Mutations in a minibinder designed against an ArsR-type domain

The target was an ArsR-type helix-turn-helix protein from Alphaproteobacteria. Its site lay mainly on helices near the two ends of the chain and on adjoining loops. Every structure and every effect on binding described here was computed, and none was measured.

Target sequence: MALADPQGAAALGARAEQVAAVLTELSNPRRLMILCLLAEGERSVGALQDALGLGQSALSQHLARLRSAGMVATRRDGTSVHYRIADPETAKVMMALHDVFCGPESAA

Starting binder, 91 residues: SERPELIIRVPDPDRGEGPIVRIIDPDENGRMRVIIEMKENENAIMTIDVIATVLIYLFKQYGFEFESKELVYNEKEGRWRMTLILKLLKQ

Folding the sequences together gives this model.
């Protein structure tokens, strides 16, 4: 697909809404750090709380937004709920961001 | 005469207006200008950097390579503006 082609520009326009949804969620430092941790692998809610130092209510709100945006999904493991990145575009984006933004100071 | 422009609005439920991204189609030299603007806040520079990184990654898939960026603050408007230049690699 080439941007100089009118069909290429139209295809990028259609992706603009997907990009906007991803950028909306990444514009919050807490959600950025959640996605950084999930890019390294699936994690339980408890593991996310521990890693981020977040209370259950705050974490739940962020996870609900990411779930509603289709960026993460859940899996039950007994009584535990585990989160993983569910959207391939989100996974690719987090690979691009990882070395620049995924560190302890990004959580602040 | 005018090059086509794509506008992406990034809503911010806590602040109302979020970042605005303008993508101006390549000129005859293959240079695409991408402009990221937002109001000043405690996360503005980080937010702009995240958006820029995502866009550079996205457009690399279409054959564009990052060439330059410039970040400017407009004190009258209280707004940051980053301008990215991405150059199409033909061949």
């Amino acid at each position: 697909m080439a941007l100089a082609d009118p069909q290429g520009a139209a295809a990028l326009g259609a992706r603009a809404e997907q990009v906007a949804a991803v950028l909306t969620e990444l514009s919050n430092p807490r959600r950025l750090m959640i996605l950084c941790l999930l890019a390294e692998g699936e994690r339980s809610v408890g593991a996310l709380q521990d890693a981020l130092g977040l209370g259950q209510s705050a974490l739940s709100q962020h996870l609900a937004r990411l779930r509603s945006a289709g960026m993460v999904a859940t899996r039950r493991d007994g009584t535990s709920v585990h989160y993983r990145i569910a959207d391939p575009e989100t996974a690719k984006v987090m690979m691009a961001l990882h070395d620049v933004f995924c560190g302890p100071e990004s959580a602040a | 005469s005018e090059r086509p422009e794509l506008i992406i609005r990034v809503p911010d439920p806590d602040r109302g207006e979020g970042p605005i991204v303008r993508i101006i189609d390549p000129d005859e030299n293959g240079r695409m200008r991408v402009i990221i603007e937002m109001k000043e806040n405690e996360n503005a520079i980080m937010t702009i950097d995240v958006i820029a990184t995502v866009l550079i990654y996205l457009f690399k898939q279409y054959g564009f390579e990052f060439e330059s960026k410039e970040l400017v603050y407009n004190e009258k408007e209280g707004r940051w503006r980053m301008t990215l230049i991405l150059k199409l690699l033909k061949q």

The binder met the site with its first helix, first strand and a loop. Each mutant was compared with the running best, initially the starting binder. Mutated positions always belong to the binder.

The first mutant, Y to E at position 57 with Y to F at position 62, was disfavored by the calculation. On the binder helix, Y57 had rested against target K92 and A96, while Y62 had grazed target L12 and R15. The mutant could not be placed reliably, and neither mutation could be singled out.

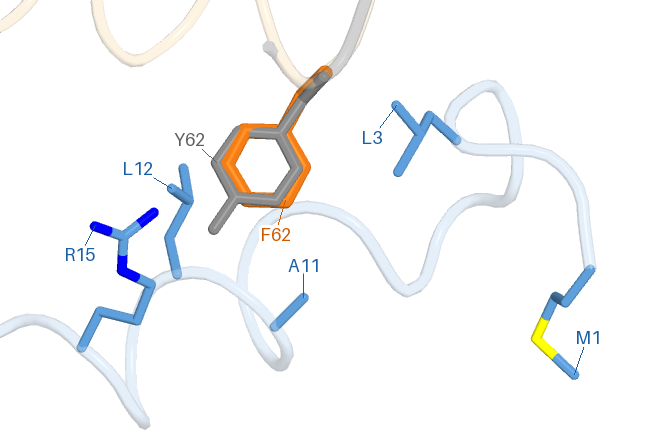
Y to F at position 62 near target A11, L12 and R15, with the old side chain gray, the new one orange and target residues blue. In every panel, a dashed line is a polar contact in that particular model; the text goes by what most predictions agree on, which may be fewer bonds.

Combining T to S at position 47, D to S at position 49 and F to I at position 59 was strongly disfavored. These helix residues had lain against target S27, F101 and L12, respectively. Each became smaller, perhaps leaving gaps, and no dependable complex emerged.

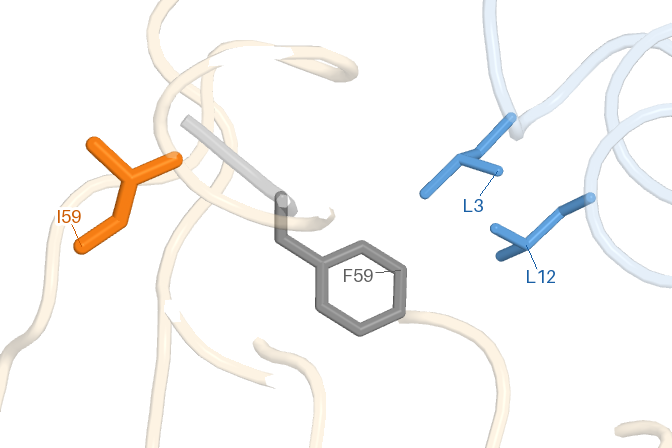
F to I at position 59, laid onto the earlier design's pose, with target L3 and L12.

On its own, F to H at position 59 was also strongly disfavored, and the binder's placement became uncertain. Histidine is smaller and more polar than phenylalanine, so target L12 probably needed a large nonpolar partner.

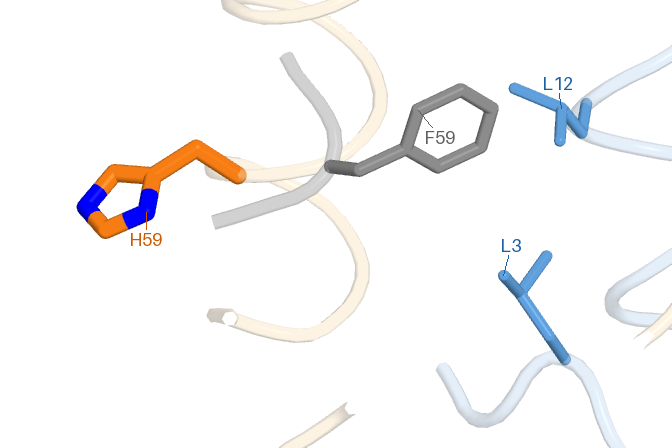
F to H at position 59, laid onto the earlier design's pose, beside target L3 and L12.

V to P at position 54 with Q to F at position 61 was heavily disfavored. Binder V54 had nestled among target L23, V93 and L97, whereas Q61 had no lasting contact. A mid-helix proline removes a backbone hydrogen bond, a plausible reason why no reliable pose was found.

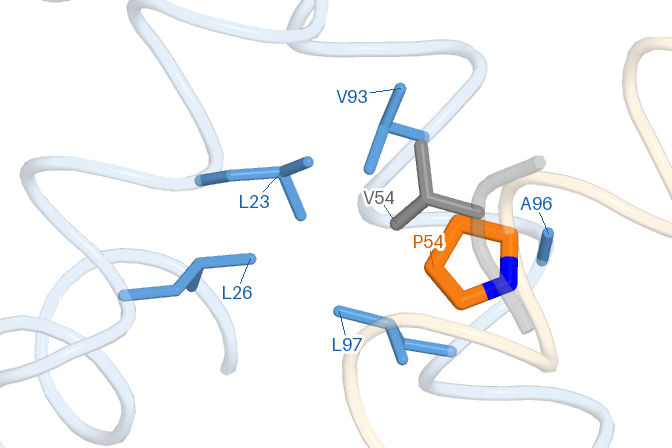
V to P at position 54 among target L23, V93 and L97.

The calculation was indifferent to M to F at position 46. The ring kept this helix position's contacts with target P29 and L32 and also reached target F101, but the added contact brought no predicted gain. The running best was retained.

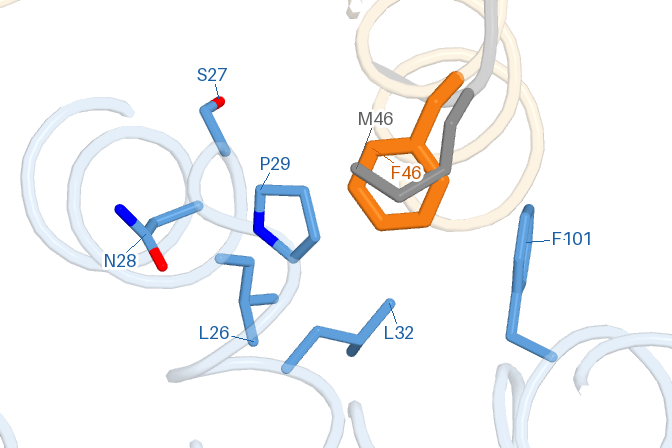
M to F at position 46 with target P29, L32 and F101.

The next mutant carried V to Q at position 10, T to V at position 53 and L to F at position 58, and was strongly disfavored. Binder loop residue V10 had covered target L23 and T24. On the helix, T53 had met target L97 and F101, and L58 had brushed target R15 and V19. The resulting model was too uncertain to separate their effects.

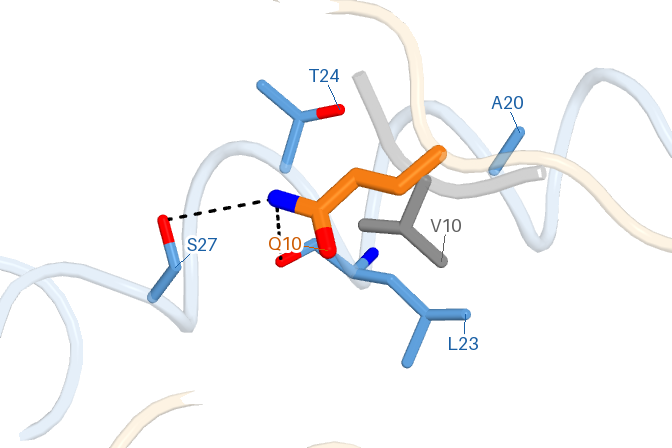
V to Q at position 10 near target L23 and T24.

Q to R at position 61 was neither favored nor disfavored, and was not kept. Unlike the glutamine, the arginine formed a salt bridge with target E89, but it also approached the positive target K92. Attraction and repulsion may have canceled.

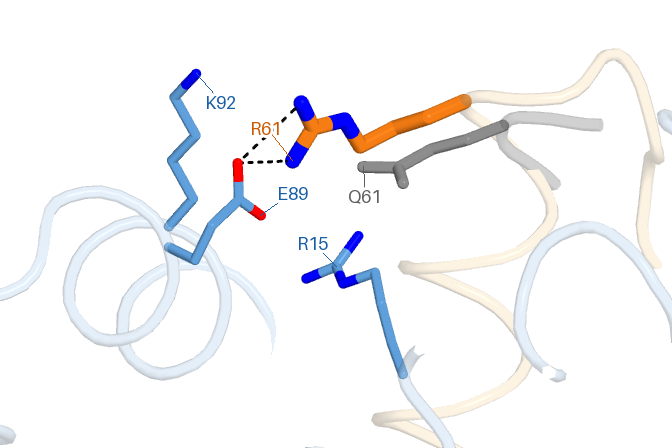
Q to R at position 61 with target E89 and K92.

V to S at position 10, made alone, was strongly disfavored and gave no trustworthy pose. Like glutamine earlier, serine put a polar group where valine had covered target L23 and T24, suggesting that this patch needed a nonpolar side chain.

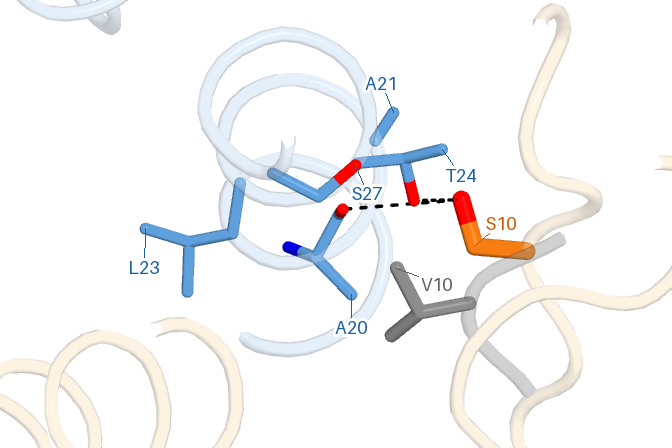
V to S at position 10 beside target A20, L23 and T24.

The calculation strongly disfavored V to F at position 50 with Y to D at position 57. Binder V50 had fitted among target L26, L97 and F101. A ring may have crowded that space, and aspartate offered little to replace tyrosine against target K92 and A96, but the uncertain model confirmed neither idea.

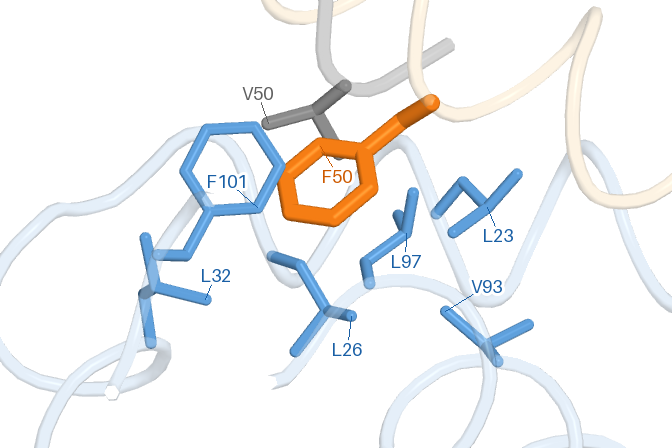
V to F at position 50 among target L26, L97 and F101.

I to W at position 51 with Y to R at position 57 was disfavored. The pair put a much bulkier residue where the binder helix met target L23, and a positive charge near target K92. Either could explain the lack of a convincing complex.

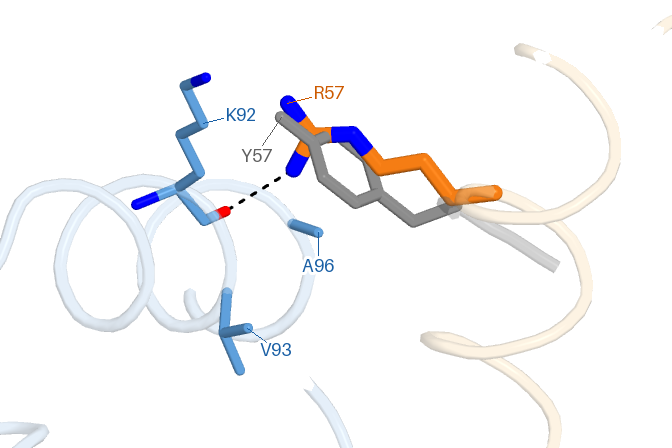
Y to R at position 57 with target K92, V93 and A96.

I to L at position 8 with R to G at position 9 made little difference to the calculation and was set aside. The contact of strand position 8 shifted from target A20 to target A16, and position 9 still only skimmed A20. These small alanines apparently tolerated some rearrangement.

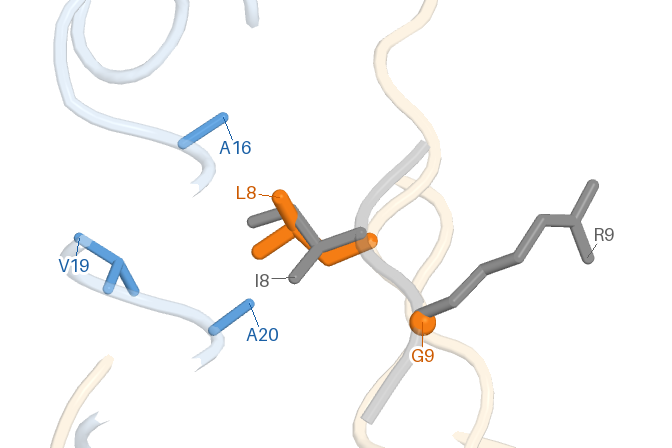
I to L at position 8 and R to G at position 9 near target A16 and A20.

V to L at position 50 with Y to K at position 57 was strongly disfavored, with no reliable placement. Again, a larger residue had been set against target L26, L97 and F101, and a charge had replaced the ring beside target K92 and A96. Their contributions remained entangled.

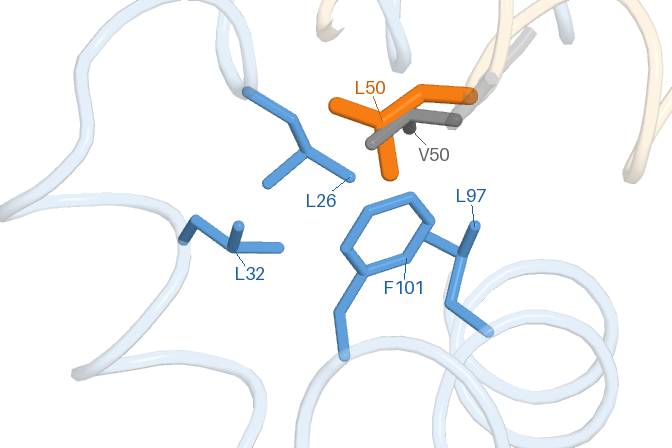
V to L at position 50 with target L26, L97 and F101.

N to D at position 43 was favored by the calculation, and this mutant became the running best. Both residues lay against target P29, so the contacts did not explain the gain. Aspartate often stabilizes the start of a helix and may have done so here.

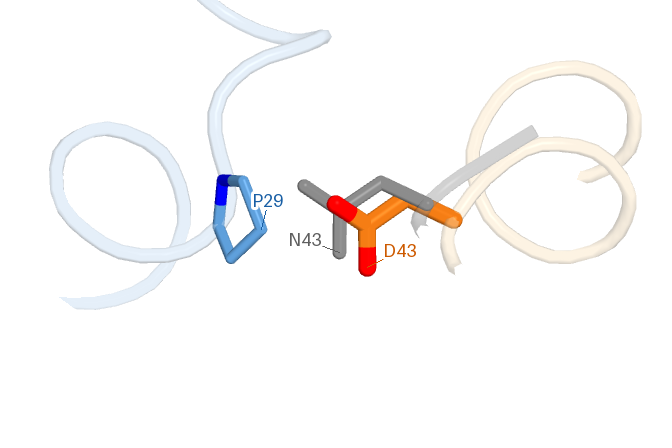
N to D at position 43 beside target P29.

R to E at position 9 with I to L at position 51 was strongly disfavored. Binder position 9 lost its faint contact with target A20, while L51 still touched target L23. Since glycine had been tolerated at position 9, the new negative charge or leucine's different branching seemed likelier causes than the loss of arginine.

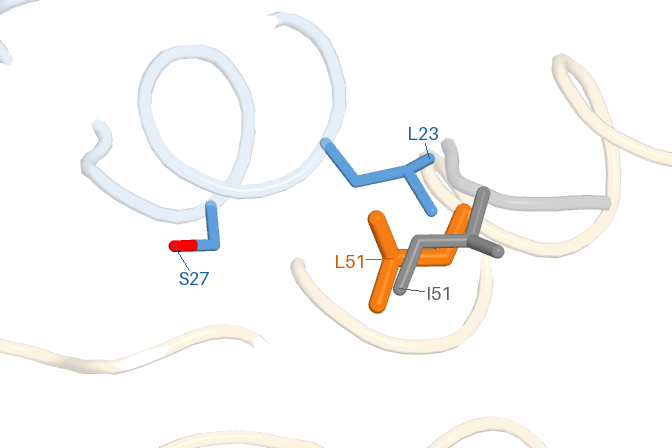
I to L at position 51 near target L23 and S27.

Together, D to E at position 14, T to V at position 53 and R to E at position 79 were favored, and all were carried forward. In the binder loop, D14 had only grazed target N28, whereas the longer E14 formed a salt bridge with target R31. Binder V53 kept a nonpolar contact with target L97 but lost the one with F101 in this model, and strand position 79 had no steady contact before or after. The salt bridge plausibly helped, although it was not tested alone.

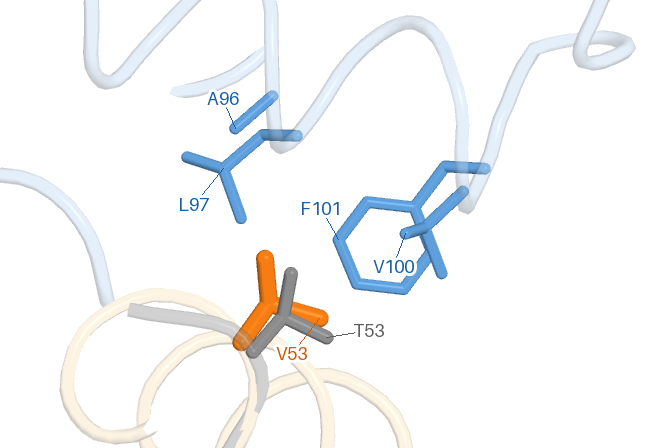
T to V at position 53 with target L97, V100 and F101.

V to E at position 54 with L to F at position 55 was heavily disfavored and yielded no credible pose. Binder V54 had sat against target L23 and L97, and L55 had lightly touched target L12. Burying a charge among leucines was probably costly, though the larger ring may have contributed.

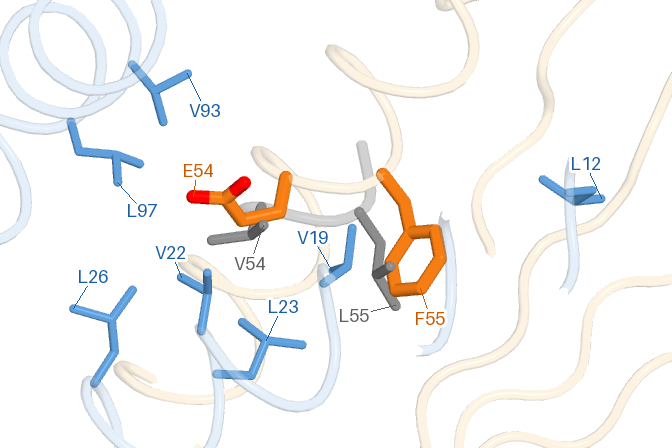
V to E at position 54 and L to F at position 55 with target L12, L23 and L97.

A mutant with L to F at position 6, I to Q at position 51 and L to Q at position 55 was strongly disfavored. Binder strand residue L6 had contacted target A9 and L12, and the glutamines replaced nonpolar residues facing target L23 and L12. Added bulk or added polarity could have left the complex poorly defined.

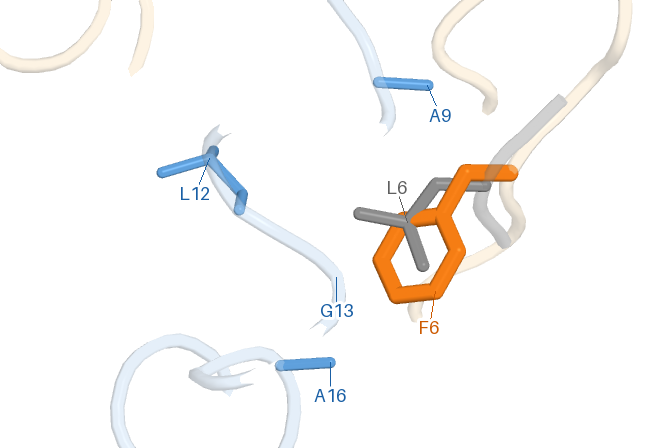
L to F at position 6, laid onto the earlier design's pose, with target A9, L12, G13 and A16.

The calculation favored T to A at position 47 with A to G at position 52, giving a new running best. Binder A47 still lay against target S27, helix position 52 made no steady contact, and binder L6 lost its contact with target A9. Alanine suits a helix better than threonine, but the contacts themselves did not account for the result.

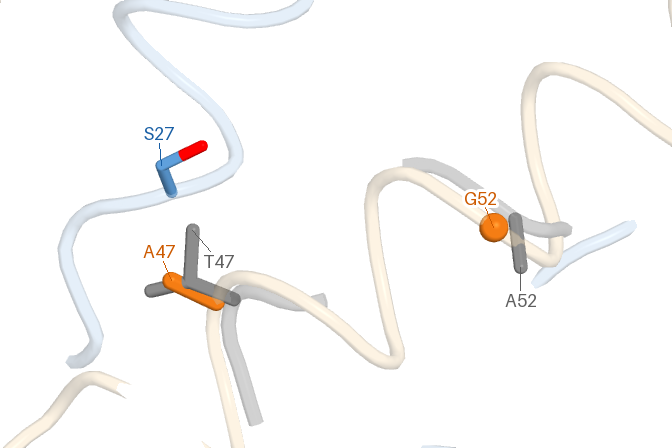
T to A at position 47 beside target S27.

This last mutant was the best overall. It carried E14, D43, A47, G52, V53 and E79, had a confidently modelled interface, and was strongly favored over the starting binder.

Final binder: SERPELIIRVPDPERGEGPIVRIIDPDENGRMRVIIEMKENEDAIMAIDVIGVVLIYLFKQYGFEFESKELVYNEKEGEWRMTLILKLLKQ

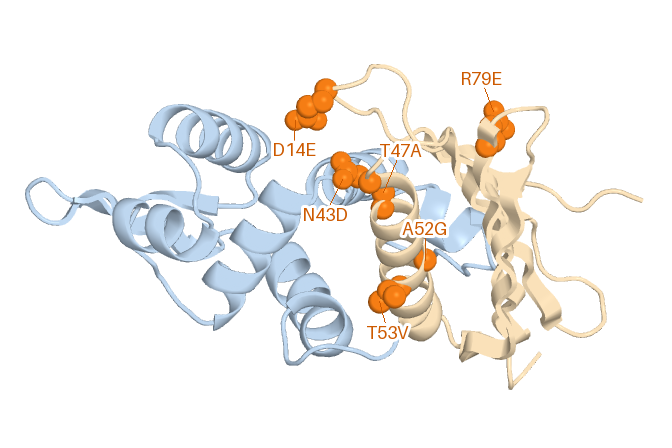
The whole final complex, with the target pale blue, the binder pale orange and side chains that differ from the start as orange spheres.

Overall, the predictions favored a closely fitted nonpolar core. Binder V50, I51, V53 and V54 covered target L23, L26, V93, L97 and F101, with binder Y57 against target K92 and A96. Single mutations gave the clearest support for a small nonpolar residue at position 10, facing target L23 and T24, and a large one at position 59, facing target L12. At the rim, the predictions favored aspartate at position 43 and, within combinations, alanine at position 47 and a glutamate at position 14 that reached target R31. They argued against polar residues at positions 10 and 59. Less certainly, because other mutations came along, they argued against enlarging position 50, replacing I51, putting proline or a charge at position 54, or exchanging Y57 for a residue of either charge.